Substitutions in an antibody Fv directed at a DUF4258 domain-containing protein

The target was a bacterial DUF4258 domain-containing protein.

Target sequence: MHCKQIILSRHAVQRMFTRGIPVSEVESVIQQGQMIEDYPDDHPYPSCLLLGESPEIPLHVVVAMDEGDGRCIVVTTYRPSPDQWHLDNKTRKP

Starting Fv, numbered sequentially along each of VH and VL: VH: EVQLVQSGAEVKKPGESLKISCKGSGYTSTFYTDGWVRQMPGKGLEWMGMITHINLDKYYSEKFKVQVTISADKSISTAYLQWSSLKASDTAMYYCARADILDLSIYTYWGQGTLVTVSS VL: DIVMTQTPLSLSVTPGQPASISCRSSQSLLDKHGDNALHWYLQKPGQSPQLLIYEADLRESGVPDRFSGSGSGTDFTLKISRVEAEDVGVYYCMQALEIPYTFGQGTKVEIK

All structures were computer models, and effects on binding were predicted from them rather than measured.

When VL H33→L and VL E55→S were modeled together, the complex was strongly destabilized. In the starting Fv, VL H33 lay against target Y39, V62 and T76, while VL E55 hydrogen-bonded to target H11 and formed a salt bridge with target R15. The mutant could not be placed reliably on the target, and the two effects could not be separated. The starting Fv remained the parent sequence.

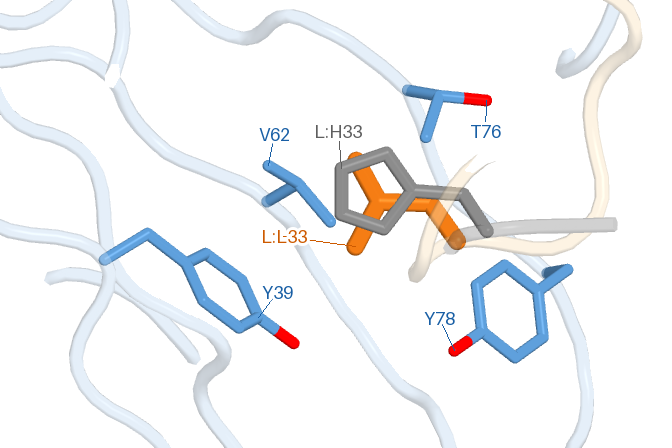
VL H33→L is shown near target Y39, V62, T76 and Y78, with the old side chain in gray, the new one in orange and target residues in blue. Only one of the repeated predictions is pictured each time, with dashes for its possible hydrogen bonds; the description keeps to bonds found in a majority of the models.

With VL K32→F and VL Y54→S, the predicted association deteriorated sharply. VL K32 had contacted target Y39, paired with target D42 and made a backbone hydrogen bond with target R92, and the framework residue VL Y54 had rested on target Q14. Losing the charge or the tyrosine ring may have been responsible, but no dependable binding geometry emerged.

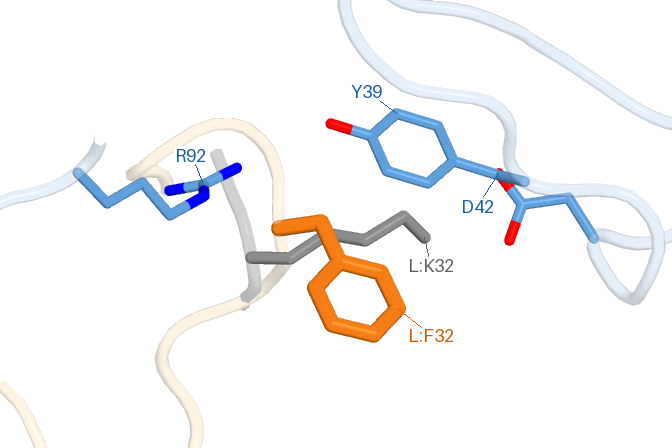
VL K32→F is shown with target Y39, D42 and R92.

The VH T52→Y mutant had higher predicted affinity than the parent sequence. Both side chains contacted target P44, but an aromatic ring offers proline a broader stacking surface, which may explain the gain. Elsewhere, VH D100 and VH I106 came into contact with target S9 and H11, respectively, and VH D103 replaced VL D35 as a salt-bridge partner of target R15. The substitution was carried forward.

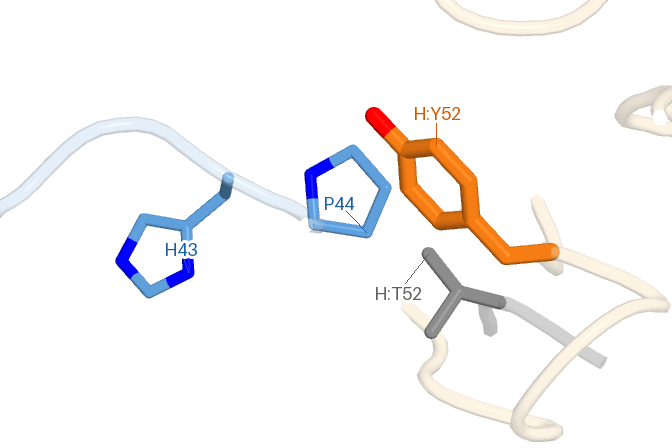
VH T52→Y is shown with target H43 and P44.

The VH Y52→E mutant's engagement with the target was predicted to fade greatly. Its position on the target was uncertain, but a charged carboxylate is plausibly a poor substitute for a ring against the nonpolar target P44. The parent sequence kept tyrosine.

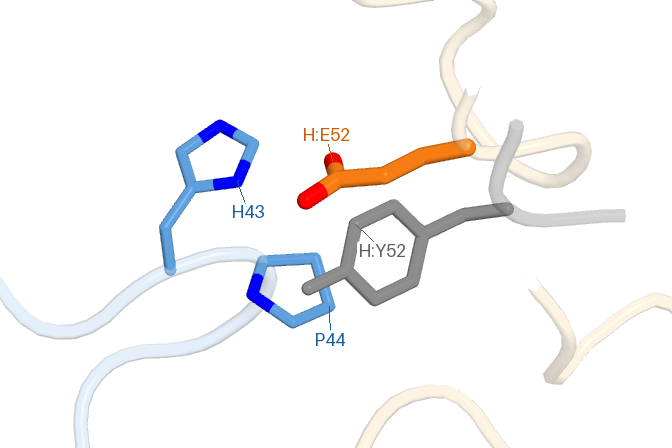
VH Y52→E is shown with target H43 and P44.

The complex bearing VL E60→W was predicted to be much looser than that of the parent sequence. Glutamate had formed a salt bridge with target R10 and a hydrogen bond with target H11, whereas tryptophan merely leaned on R10. VH D103 also lost its polar bonds to target H11 and R15. New contacts to those residues from VL E55 and VL D35 apparently did not compensate, and glutamate was retained.

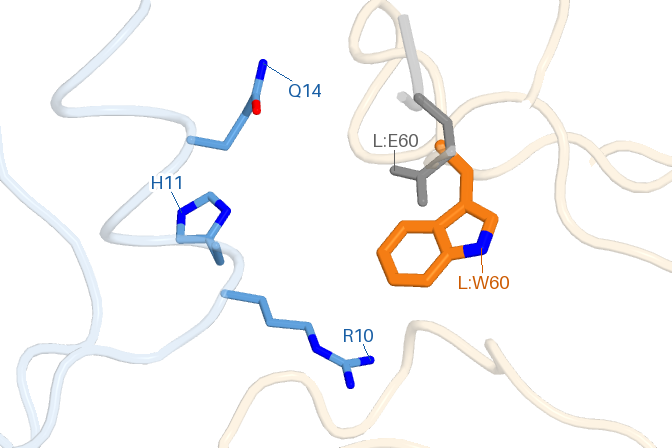
VL E60→W is shown with target R10, H11 and Q14.

When VL D35→E and VL L58→Y were modeled, the complex was stabilized. The longer VL E35 kept the salt bridge to target R19 and the hydrogen bond to target T76, and now also nestled against T76. VL Y58 preserved leucine's contact with target R15, reached target T18 and hydrogen-bonded to target R19. Greater reach toward this helix may have helped, although neither substitution was tested alone. Both entered the parent sequence.

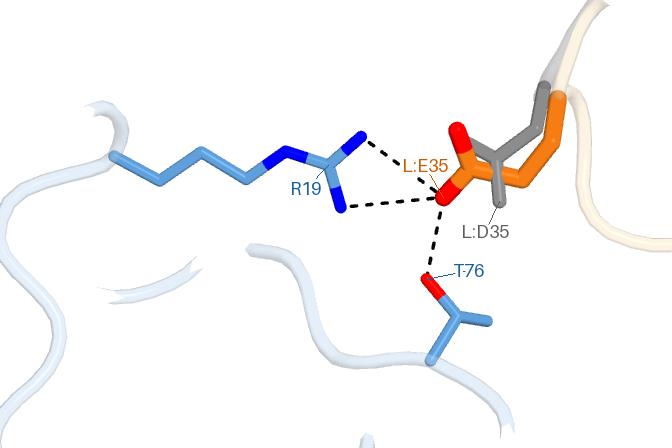
VL D35→E is shown with target R19 and T76.

With VH F31→E, VH L102→W and VL H33→Y, the predicted association deteriorated severely. VH E31 exchanged phenylalanine's packing against target I7 and R71 for a salt bridge to R71, but sat near the like charge of target D66. VH W102 spread over more of the target than leucine had, and VL Y33 added a hydrogen bond to target D42. However, VH D100 and VH D103 lost contact with target S9, as did VH I106 with target H11. Charge repulsion or a displaced CDR-H3 loop could have outweighed the additions.

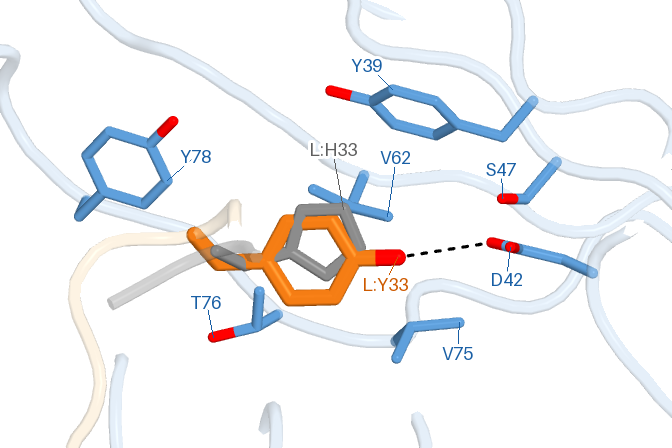
VL H33→Y is shown with target Y39, D42, V62 and T76.

The mutant combining VH D103→W and VL E55→Q had lower predicted affinity than the parent sequence. VH D103 had hydrogen-bonded to target S9 and H11 and paired with target R15, whereas tryptophan lay against target A64 and V75. VL Q55 still contacted target R15, with a hydrogen bond in place of the salt bridge. Depriving this arginine of its acidic partners was a plausible cause.

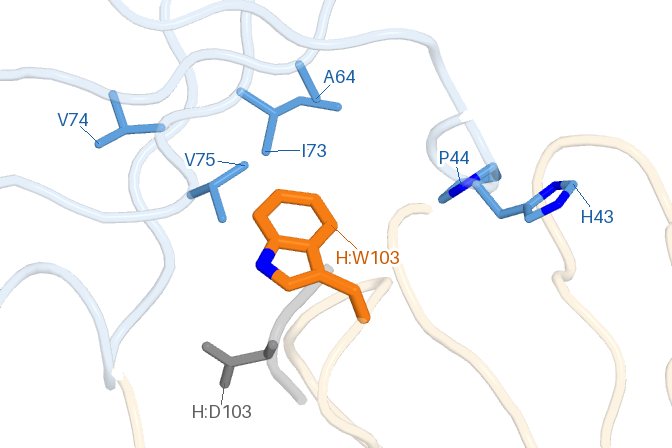
VH D103→W is shown with target P44, A64, I73 and V75, with the old binder superimposed on the new pose.

For the mutant carrying VH I101→F, VL H33→F and VL R59→S, predicted engagement faded greatly. VH F101 kept target I73 but traded target P44 for I7, VL F33 added target Y78 to histidine's contacts, and VL S59 gained a backbone hydrogen bond with target Q14. Meanwhile, VH D100, VH T108 and VL E35 lost packing against target S9, H11 and T76, respectively. These mixed changes did not clearly explain so large a decline.

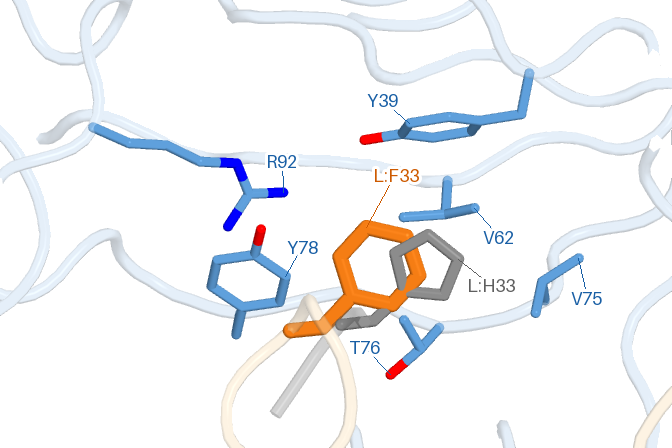
VL H33→F is shown with target Y39, V62, T76 and Y78.

The complex bearing VH D57→K was predicted to be looser than that of the parent sequence. Aspartate had made no persistent contact with the target, and lysine only grazed target H43, so the contacts left the cost of this charge reversal unexplained.

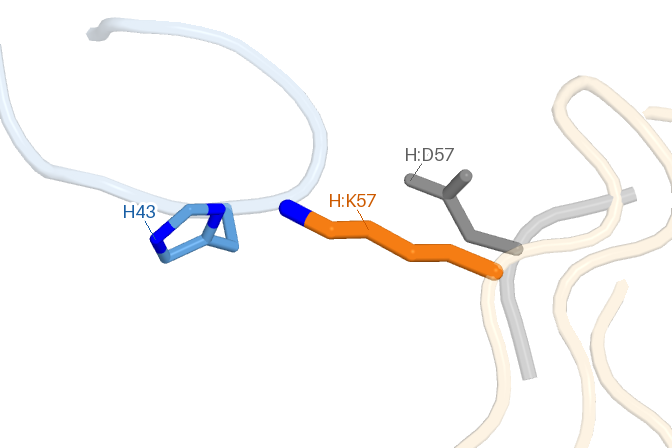
VH D57→K is shown with target H43.

When VH Y109→Q and VL Y54→H were modeled, the complex was strongly destabilized. VH Q109 lost tyrosine's marginal contact with target R10, and VL H54 hydrogen-bonded to target Q14 instead of lying against target H11. VH D103 gained a bond to the backbone of target H11 but lost its previous hydrogen bonds to target S9 and H11. One or both tyrosines may therefore have supported this polar network.

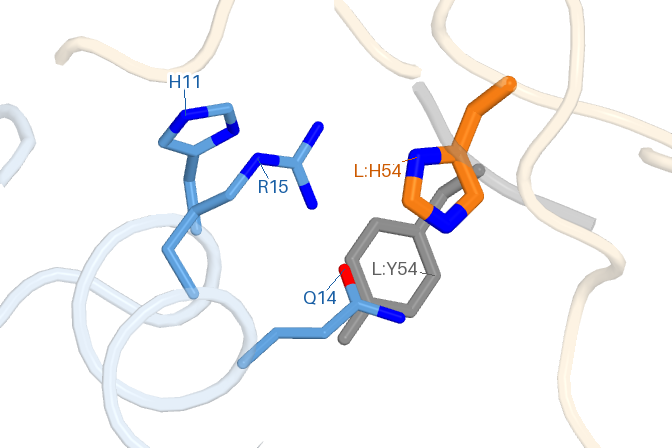
VL Y54→H is shown with target H11, Q14 and R15.

With VH I54→V, VH D103→S and VL K32→R, the predicted association held roughly steady. VH V54 settled against target P44 and Y45, whereas isoleucine had only brushed target Y45 and R71. VL R32 kept lysine's contacts with target Y39 and D42 and restored the backbone hydrogen bond with target R92, which the parent sequence had lost. VH S103, however, retained none of aspartate's contacts. Gains and losses may have canceled, and the parent sequence was unchanged.

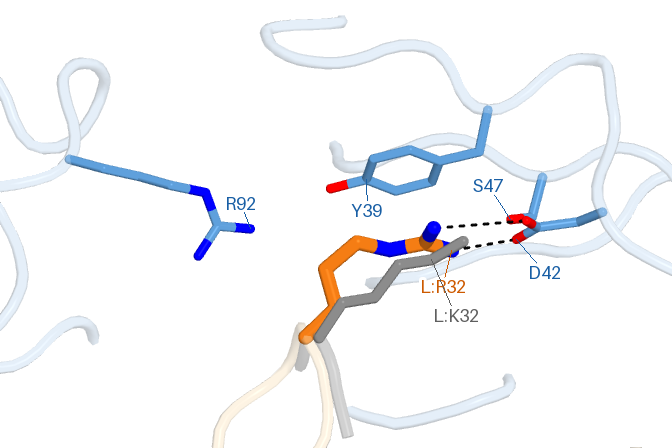
VL K32→R is shown with target Y39, D42, S47 and R92.

The VL H33→N mutant's engagement was predicted to weaken. Asparagine still touched target T76 but no longer reached target Y39 or V62, suggesting that the histidine ring filled this site better. The larger rings tried earlier had kept these contacts, but their effects were confounded by accompanying substitutions. Histidine was retained.

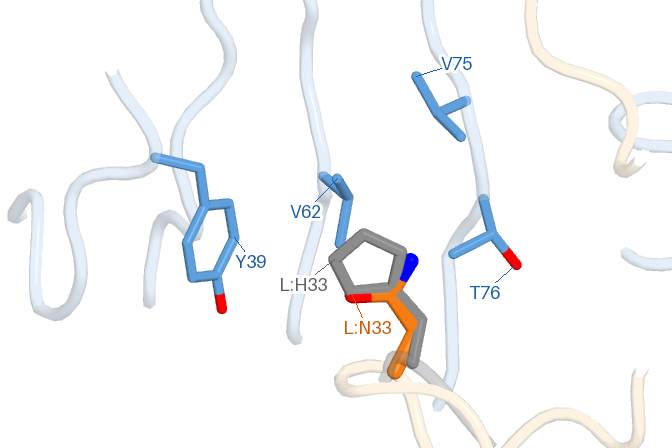
VL H33→N is shown with target Y39, V62, V75 and T76.

The complex bearing VH I101→V, VH L102→I and VH I106→P was predicted to be far looser than that of the parent sequence. VH V101 lost target I73, VH I102 lost target P44 and I73, and VH P106 withdrew from target H11. VH D103 also disengaged from target S9 and H11. Reduced hydrophobic coverage and an altered loop shape, perhaps imposed by proline, were both possible causes.

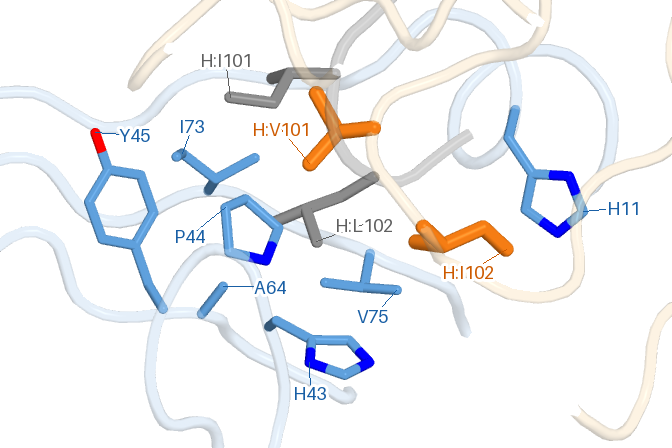
VH L102→I and VH I101→V are shown with target H11, P44, I73 and V75.

The mutant combining VH I54→V, VH D100→E and VL K32→R had higher predicted affinity than the parent sequence. VH V54 contacted target P44, and VL R32 again engaged target Y39, D42 and R92. VH E100 stayed against target S9 and added a hydrogen bond to the backbone of target R10, presumably through its extra methylene. The advantage over the earlier mutant with VH V54 and VL R32 could have come from this glutamate, from keeping VH D103, or from both. All three substitutions were adopted.

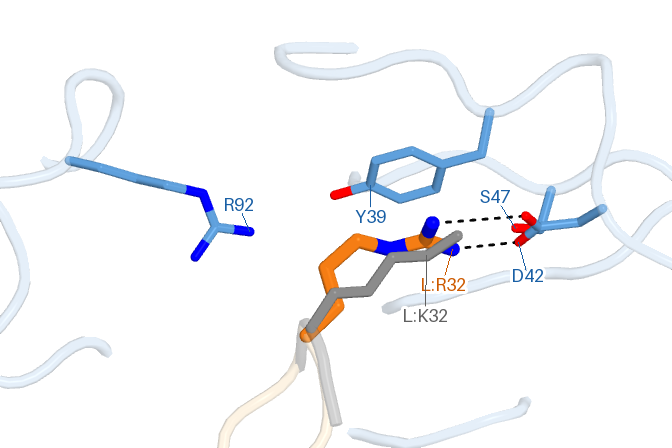
VL K32→R is shown beside target Y39, D42, S47 and R92.

This mutant was the best design overall and was predicted to bind far better than the starting Fv, with a confidently modeled interface. It carried T52→Y, I54→V and D100→E in VH, and K32→R, D35→E and L58→Y in VL.

Final sequence: VH: EVQLVQSGAEVKKPGESLKISCKGSGYTSTFYTDGWVRQMPGKGLEWMGMIYHVNLDKYYSEKFKVQVTISADKSISTAYLQWSSLKASDTAMYYCARAEILDLSIYTYWGQGTLVTVSS VL: DIVMTQTPLSLSVTPGQPASISCRSSQSLLDRHGENALHWYLQKPGQSPQLLIYEADYRESGVPDRFSGSGSGTDFTLKISRVEAEDVGVYYCMQALEIPYTFGQGTKVEIK

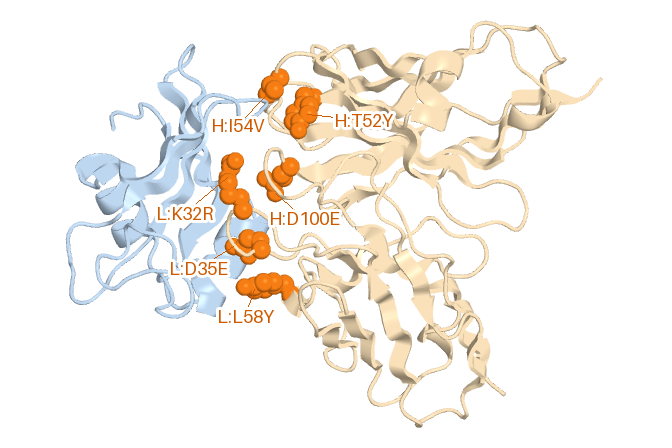
The final complex is shown with the target in pale blue, the binder in pale orange and side chains that differ from the start as orange spheres.

Overall, the predictions favored acidic side chains facing the target's basic helix: VL E60 at target R10, VH D103 and VL E55 at target R15, and VL E35 at target R19. The preferred design supplemented these with VH E100 near target S9, VH I106 and VL Y54 against target H11, and VL Y58 along target R15 and T18. It covered target I7, P44, I73 and V75 with aromatic VH F31 and Y52 and aliphatic VH V54, I101 and L102. It also placed a positive charge at VL position 32 opposite target D42, and VL H33 against target Y39, V62 and T76. Single substitutions argued against glutamate at VH 52, lysine at VH 57, asparagine at VL 33 and tryptophan at VL 60. Combined substitutions argued, less specifically, against replacing VL Y54 or reshaping the hydrophobic residues of CDR-H3, even when doing so created new contacts.